Biochemist: The target is an RrF2 family transcriptional regulator from Hyphomicrobiales, possibly just one domain of it: MIDLRYPTALQIVLSLAVARESGQRCTSGELAEGLGANPVLVRKLLVPLVQRGIVASSIGKNGGVWLARPADEVTLLEVYQASVDDRRLFTVRPNVPPRCVVSRNIDWFVDGLTREAEAQLASLLAGKTIAQALQEMRARDSS

The starting design is a 78-residue minibinder: QSEEELREFYRKGLAKYEELKARGEENLSPAERKLYLALKVLAELGEEMEKYGGKPWAAIALVFSPEEYEEAYRMLNQ

Predicted complex (target, then binder):
Amino acid sequence: MIDLRYPTALQIVLSLAVARESGQRCTSGELAEGLGANPVLVRKLLVPLVQRGIVASSIGKNGGVWLARPADEVTLLEVYQASVDDRRLFTVRPNVPPRCVVSRNIDWFVDGLTREAEAQLASLLAGKTIAQALQEMRARDSS
Amino acid sequence: QSEEELREFYRKGLAKYEELKARGEENLSPAERKLYLALKVLAELGEEMEKYGGKPWAAIALVFSPEEYEEAYRMLNQ
Repeated sequence: MIDLRYPTALQIVLSLAVARESGQRCTSGELAEGLGANPVLVRKLLVPLVQRGIVASSIGKNGGVWLARPADEVTLLEVYQASVDDRRLFTVRPNVPPRCVVSRNIDWFVDGLTREAEAQLASLLAGKTIAQALQEMRARDSS
Repeated sequence: QSEEELREFYRKGLAKYEELKARGEENLSPAERKLYLALKVLAELGEEMEKYGGKPWAAIALVFSPEEYEEAYRMLNQ
């Protein structure tokens, strides 16, 4: 099963960053339609994005959803963390009987490997903002 | 919309969701079915909000456009 949570969350935030440049707001329904994405998935992803202060929303006359902070203040890491929440990059197999050097130590080894992989991924994603991602896309699009 | 208004909308919305669910989807008018589907999503997102320590009525703005909110508001206050 392909996990589309991060790429969809990233596209949501990028689209809202574009809308913010012209002072536009959109509803979650308009956002899902524009992305060609499952509206249930889009709305579910908006929850952690709102909870982490990346996206803001209101229901009033000028309501909808919008990027809560300037695009140059939102890192790709923040968007990733919202989309994955408390999930680990790798998990250990539950209830492994301790029978040999491997089965007695596999949980420790996988946990260490997972922590290292997560640290490297975080370092990569923390180095770029939504504004920089947009600039890269625009540079490619115009070349 | 005050926070009190949104809190009350959410409470009434969940009650209406359970009412419509109990009647069965096939027995709903087109307007009632549209409301039912929106309230089902609202209930799910409200639970997600609470899971992360948030207010469940914050989900209202994620489910409803301003126009859809006004329509739902009228139906909930009949």

How does it sit on the target?

Structural biologist: All the structures and binding effects here come from prediction, not measurement. The binder's second helix lies along a target helix, with L45, E48 and M49 gathered around the target's V47 and Y52 hydrogen-bonded to the target's D85. From the third helix, L62 touches the target's L46 and V47 and makes backbone hydrogen bonds to S28 and R43. The binder's Q1, L6, I60, A61 and Y69 surround I59, on a target loop.

Biochemist: Is the M49F variant predicted to bind worse than the starting design?

Structural biologist: No, better. In the binder's second helix, methionine touches the target's V47 and Q51, whereas phenylalanine touches V47 and V50. The binder's Y52 also gains contact with the target's V47 and P48. A broad, rigid ring probably suits these nonpolar valines better than a flexible chain. This variant becomes the running best.

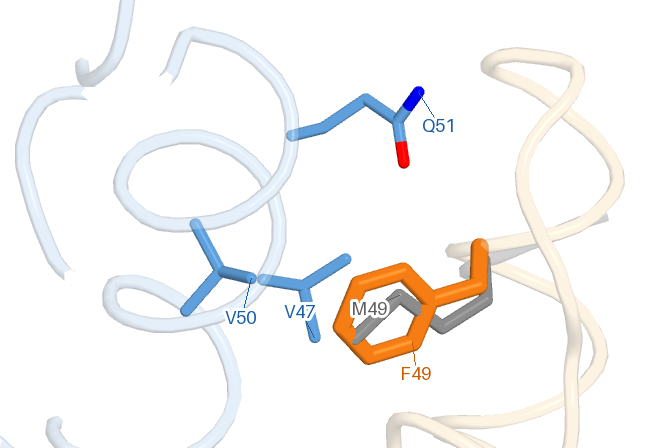
M49F with the target's V47, V50 and Q51; in the close-ups, the old side chain is gray, the new one orange and target residues blue. The close-ups each come from a single predicted structure, whose polar contacts are dashed; some don't hold up in repeat predictions, and the text doesn't count them.

Biochemist: Would Y52R be a predicted gain or loss for binding?

Structural biologist: A gain, and it is carried forward. One turn along the same helix, arginine keeps tyrosine's contacts with the target's V47, P48 and Q51, but replaces the hydrogen bond to D85 with a salt bridge. Its long stem can lie along the surface while its positive tip meets the carboxylate, which may explain the improvement.

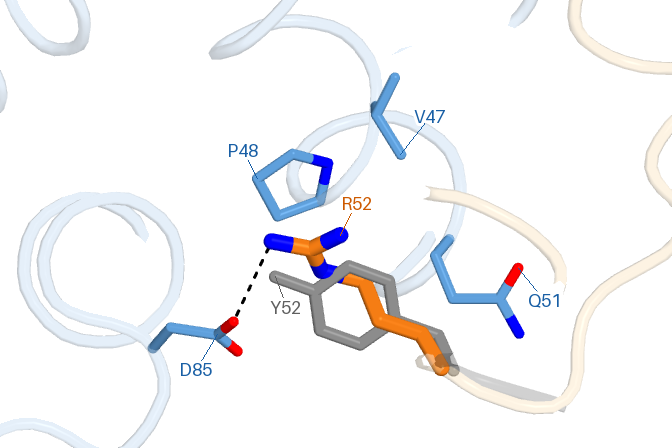
Y52R with the target's V47, P48, Q51 and D85.

Biochemist: Tell me what V41E does to predicted affinity.

Structural biologist: It raises it. Valine, earlier in the second helix, only grazes the target's R43. Glutamate rests against that arginine and forms a salt bridge, apparently supplying both the reach and the complementary charge. The running best now carries M49F, Y52R and V41E.

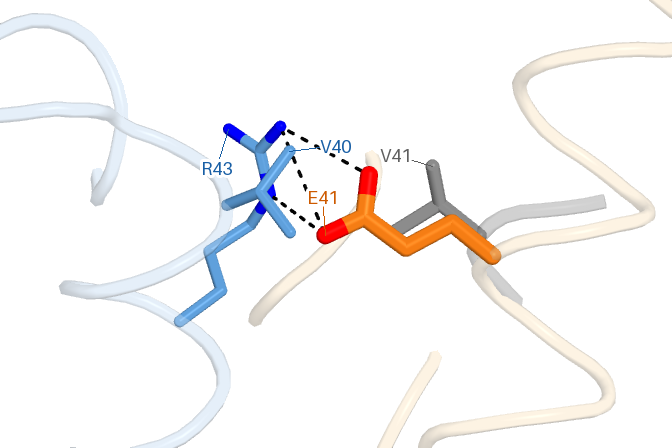
V41E with the target's V40 and R43.

Biochemist: Is E41W expected to bind worse than the running best?

Structural biologist: Yes, worse. Tryptophan touches the target's V40 and K44 instead of R43, and the binder's I60 picks up contact with the target's I59. That added surface seemingly cannot make up for the lost salt bridge, so glutamate stays.

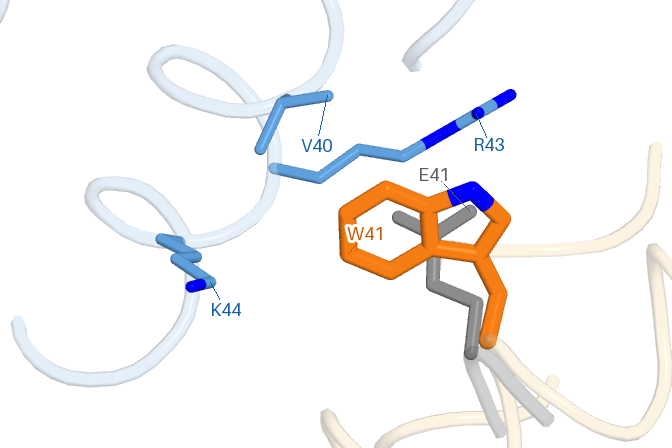
E41W with the target's V40, R43 and K44.

Biochemist: Would Y69W be a gain or a loss in the predictions?

Structural biologist: Neither. Both aromatics lie against the target's I59 from the binder's fourth helix, and the binder's I60 again meets I59. Tyrosine probably covers that nonpolar side chain well enough already, and it is retained.

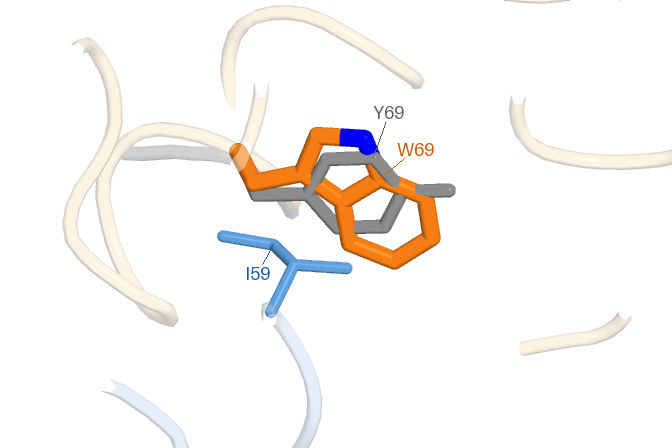
Y69W with the target's I59.

Biochemist: What does V63F do to computed affinity?

Structural biologist: It lowers it. Valine in the third helix just brushes the target's R43. Phenylalanine makes fuller contact there, but the binder's L45 loses touch with the target's V47. The ring may wedge in and disturb the neighboring fit, so valine stays.

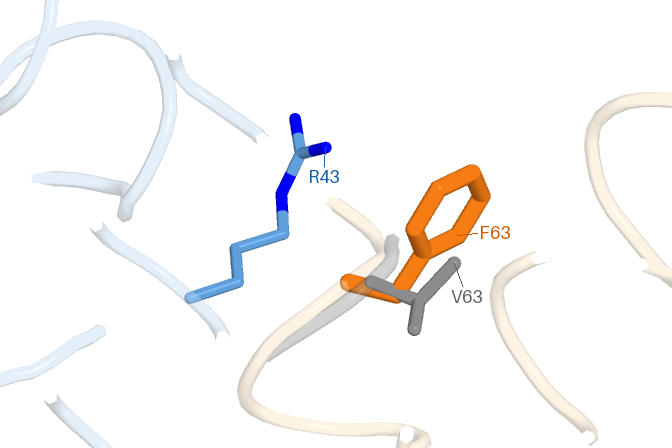
V63F with the target's R43.

Biochemist: Is F49L predicted to be a weaker binder than the running best?

Structural biologist: Yes, weaker. Leucine keeps the target's V47 but misses V50, and the binder's E48 and R52 also lose V47. R52 gains a backbone hydrogen bond to the target's Q51, which apparently doesn't compensate. Being hydrophobic seems insufficient here without the ring's size and shape, so F49 remains.

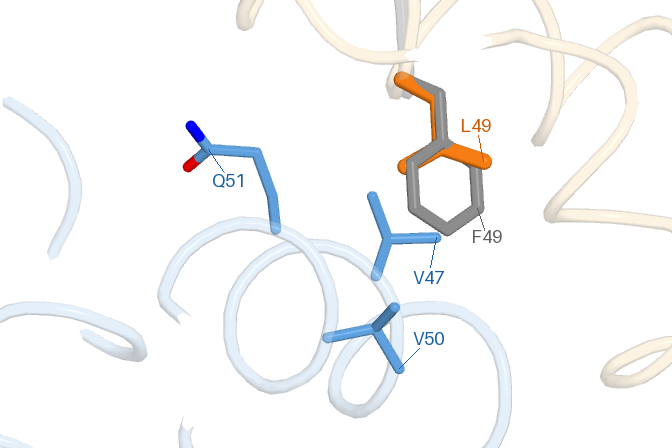
F49L with the target's V47, V50 and Q51.

Biochemist: Would E48A be a modelled gain or loss?

Structural biologist: Neither one. Alanine still touches the target's V47 from the second helix, and the binder's I60 adds contact with the target's I59. Glutamate's charge and length therefore look dispensable, though the running best keeps it.

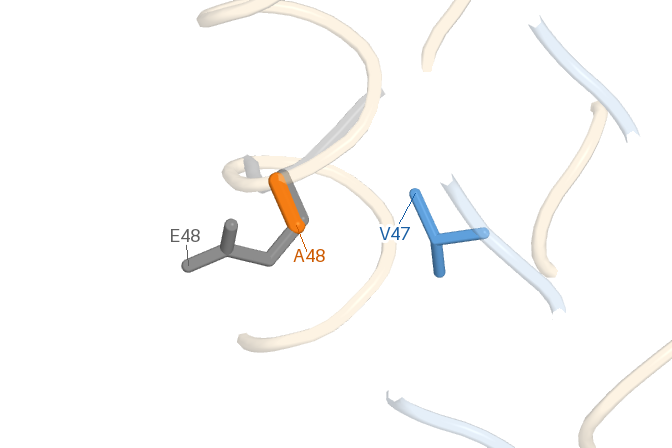
E48A with the target's V47.

Biochemist: Tell me what E48V does to predicted affinity.

Structural biologist: It lowers it sharply, and the mutation is dropped. Valine also touches the target's V47, while the binder's R52 loses that contact, which hardly explains so large a fall. Unlike glutamate and alanine, valine branches right beside the backbone and is less at home in a helix. It may strain the helix or crowd the target.

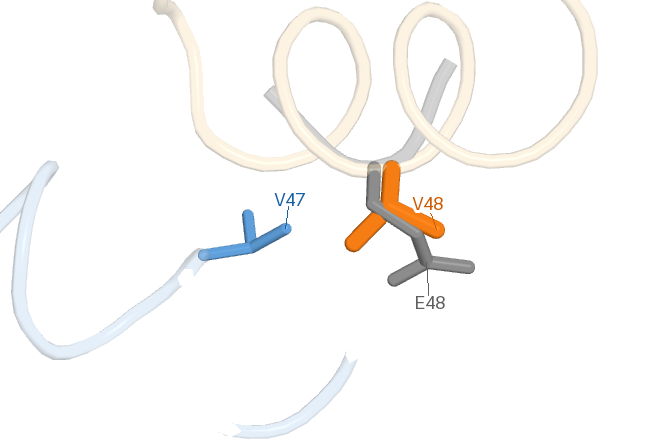
E48V with the target's V47.

Biochemist: Is the L62V variant expected to bind worse than the running best?

Structural biologist: No, they're comparable. This third-helix residue keeps its backbone hydrogen bond to the target's S28 and its contact with L46, while trading V47 for R43. The binder's I60, S65 and P66 gain contact with the target's I59, T27 and G63, respectively. A backbone bond needs no particular side chain, and the other shifts may balance out. Leucine stays.

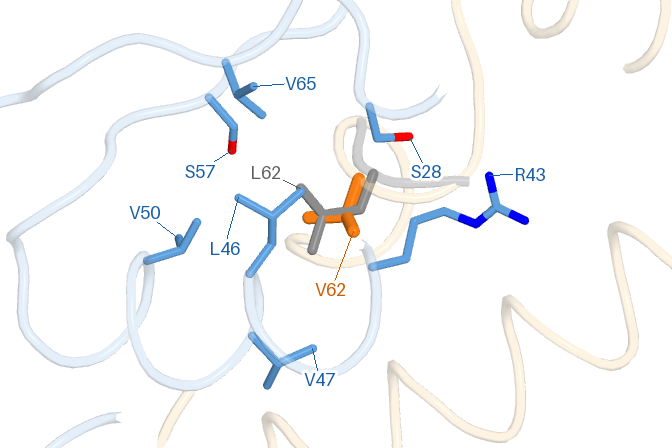
L62V with the target's S28, R43, L46, V47, V50, S57 and V65.

Biochemist: Would F49A be a predicted gain or loss?

Structural biologist: A loss, so it isn't kept. Alanine scarcely reaches the target's V47 and misses V50. As with leucine, the binder's E48 and R52 let go of V47, and R52 gains the backbone hydrogen bond to Q51. Of the residues tried here, only phenylalanine spans both valines, which is probably its advantage.

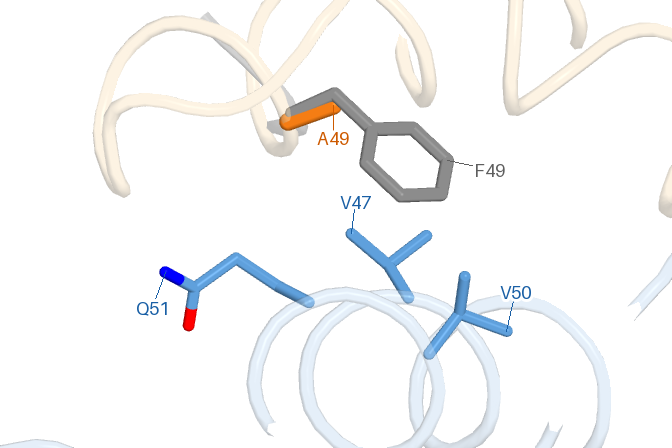
F49A with the target's V47, V50 and Q51.

Biochemist: What does R52L do to modelled affinity?

Structural biologist: It leaves it about unchanged. Leucine keeps the target's P48 and Q51 but gives up V47 and the salt bridge to D85. So that bridge isn't essential, and it may not be the whole reason arginine beats tyrosine. The contacts don't explain why leucine does as well. Arginine stays.

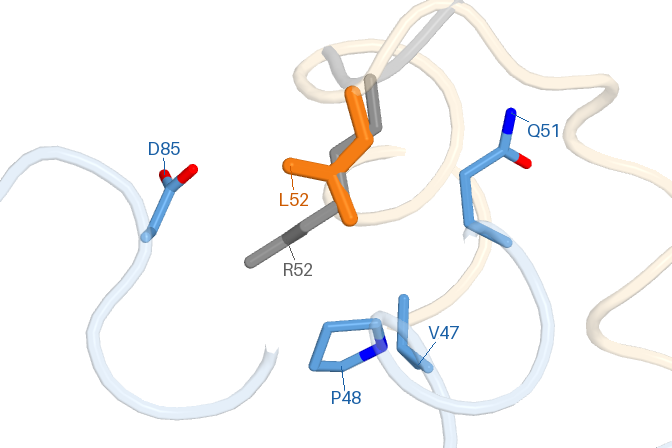
R52L with the target's V47, P48, Q51 and D85.

Biochemist: Is R11E predicted to bind worse than the running best?

Structural biologist: No, about the same. Neither residue makes lasting contact with the target from this spot in the first helix, which is presumably why reversing the charge matters little. The binder's I60 touches the target's I59 again, as it does in both neutral and weaker variants. R11 is retained.

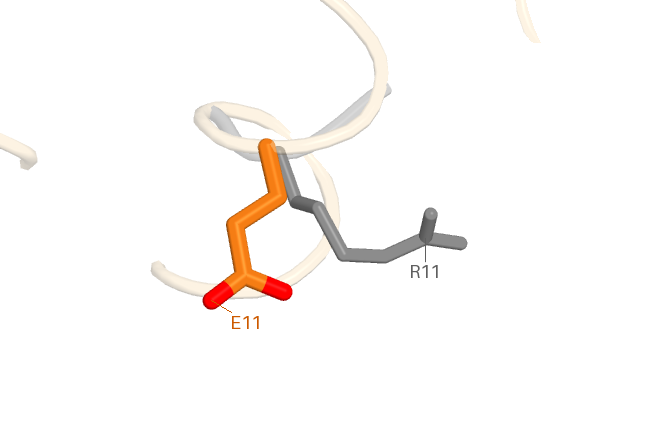
R11E, with no target residue close enough to be drawn.

Biochemist: Would P66L be a computed gain or loss?

Structural biologist: Neither. Proline in the fourth helix touches the target's G60. Leucine extends to K61 as well, but the binder's A61 loses the target's I59. It looks like an even trade along that loop, and proline stays.

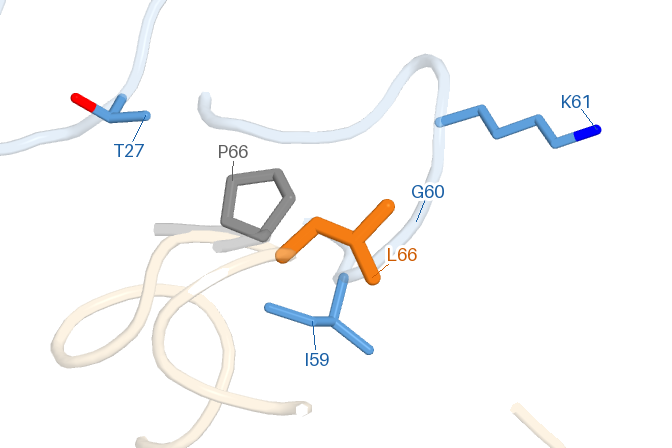
P66L with the target's T27, I59, G60 and K61.

Biochemist: Tell me what A58V does to expected affinity.

Structural biologist: It leaves it much the same. Alanine in the third helix skims the target's S57, and valine skims both S57 and V50. Such glancing contact probably buries too little surface to matter, so the running best is unchanged.

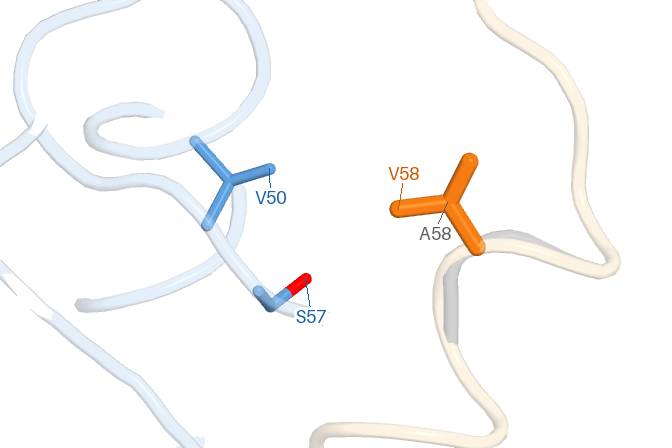
A58V with the target's V50 and S57.

Biochemist: Is A72V a weaker binder in the predictions?

Structural biologist: No, it's comparable. This fourth-helix position doesn't consistently reach the target with either side chain, so the extra nonpolar bulk has no obvious partner there. Alanine stays.

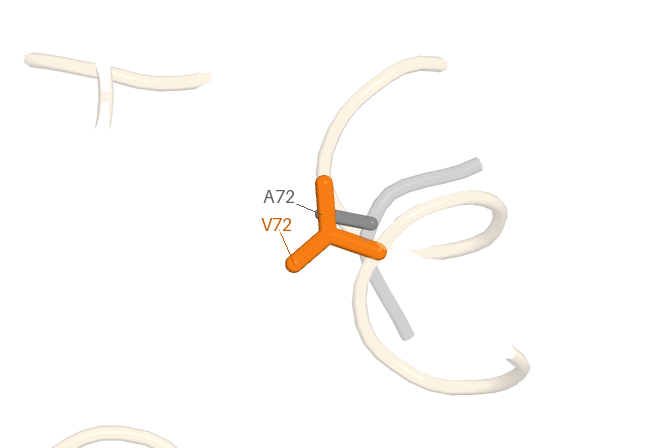
A72V, with no target residue close enough to be drawn.

Biochemist: Would Q1K be a predicted gain or loss?

Structural biologist: Neither, and glutamine stays. Both long side chains touch the target's I59 from the binder's N-terminus, and an isoleucine offers nothing to lysine's charge. The binder's R52 loses the target's V47 without apparent cost, another reason to doubt that this loss explains E48V.

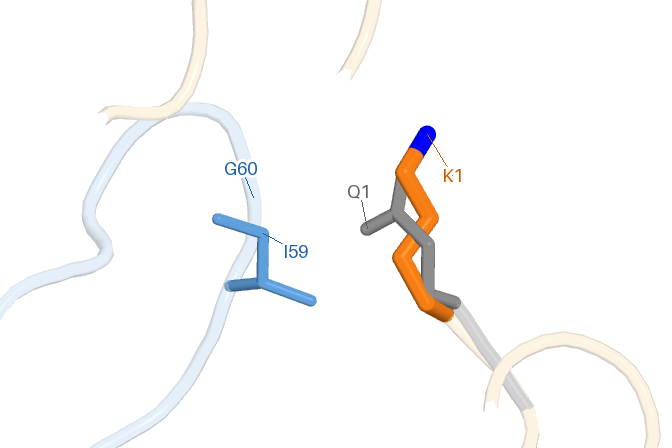
Q1K with the target's I59 and G60.

Biochemist: What does E41D do to predicted affinity?

Structural biologist: It lowers it, so glutamate is retained. Aspartate still forms the salt bridge with the target's R43, and the binder's I60 gains the target's I59, but the shorter side chain no longer lies against the arginine. Alongside valine and tryptophan, this suggests that the position needs both negative charge and glutamate's length.

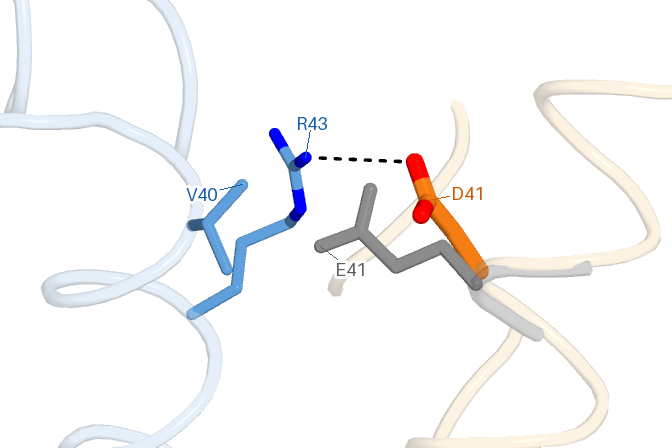
E41D with the target's V40 and R43.

Biochemist: Which design comes out best overall?

Structural biologist: The one combining V41E, M49F and Y52R, with a confidently modelled interface and far better predicted binding than the start. Its sequence is: QSEEELREFYRKGLAKYEELKARGEENLSPAERKLYLALKELAELGEEFEKRGGKPWAAIALVFSPEEYEEAYRMLNQ

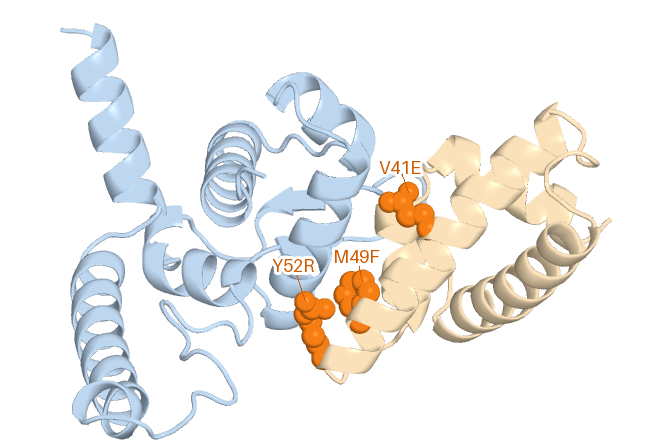
The whole final complex, with the target pale blue, the binder pale orange and the side chains that differ from the start as orange spheres.

Biochemist: So what does this target want from a binder?

Structural biologist: The predictions favor a binder helix that covers the nonpolar patch around the target's V47, with L45 alongside and phenylalanine at 49 reaching V50. They favor glutamate at 41, lying against the target's R43 and pairing with its charge. At 52, arginine facing the target's D85 beats tyrosine, though leucine serves about as well.

The rest of the interface looks more tolerant. Leucine or valine at 62 covers the target's L46 while the backbone bonds to S28, and either tyrosine or tryptophan at 69 suits the target's I59. Mutations at the fringe or away from the interface make little difference.

The predictions argue against smaller side chains at 49, aspartate or tryptophan at 41, and phenylalanine at 63. Above all, they disfavor valine at 48, where unbranched glutamate and alanine both fit.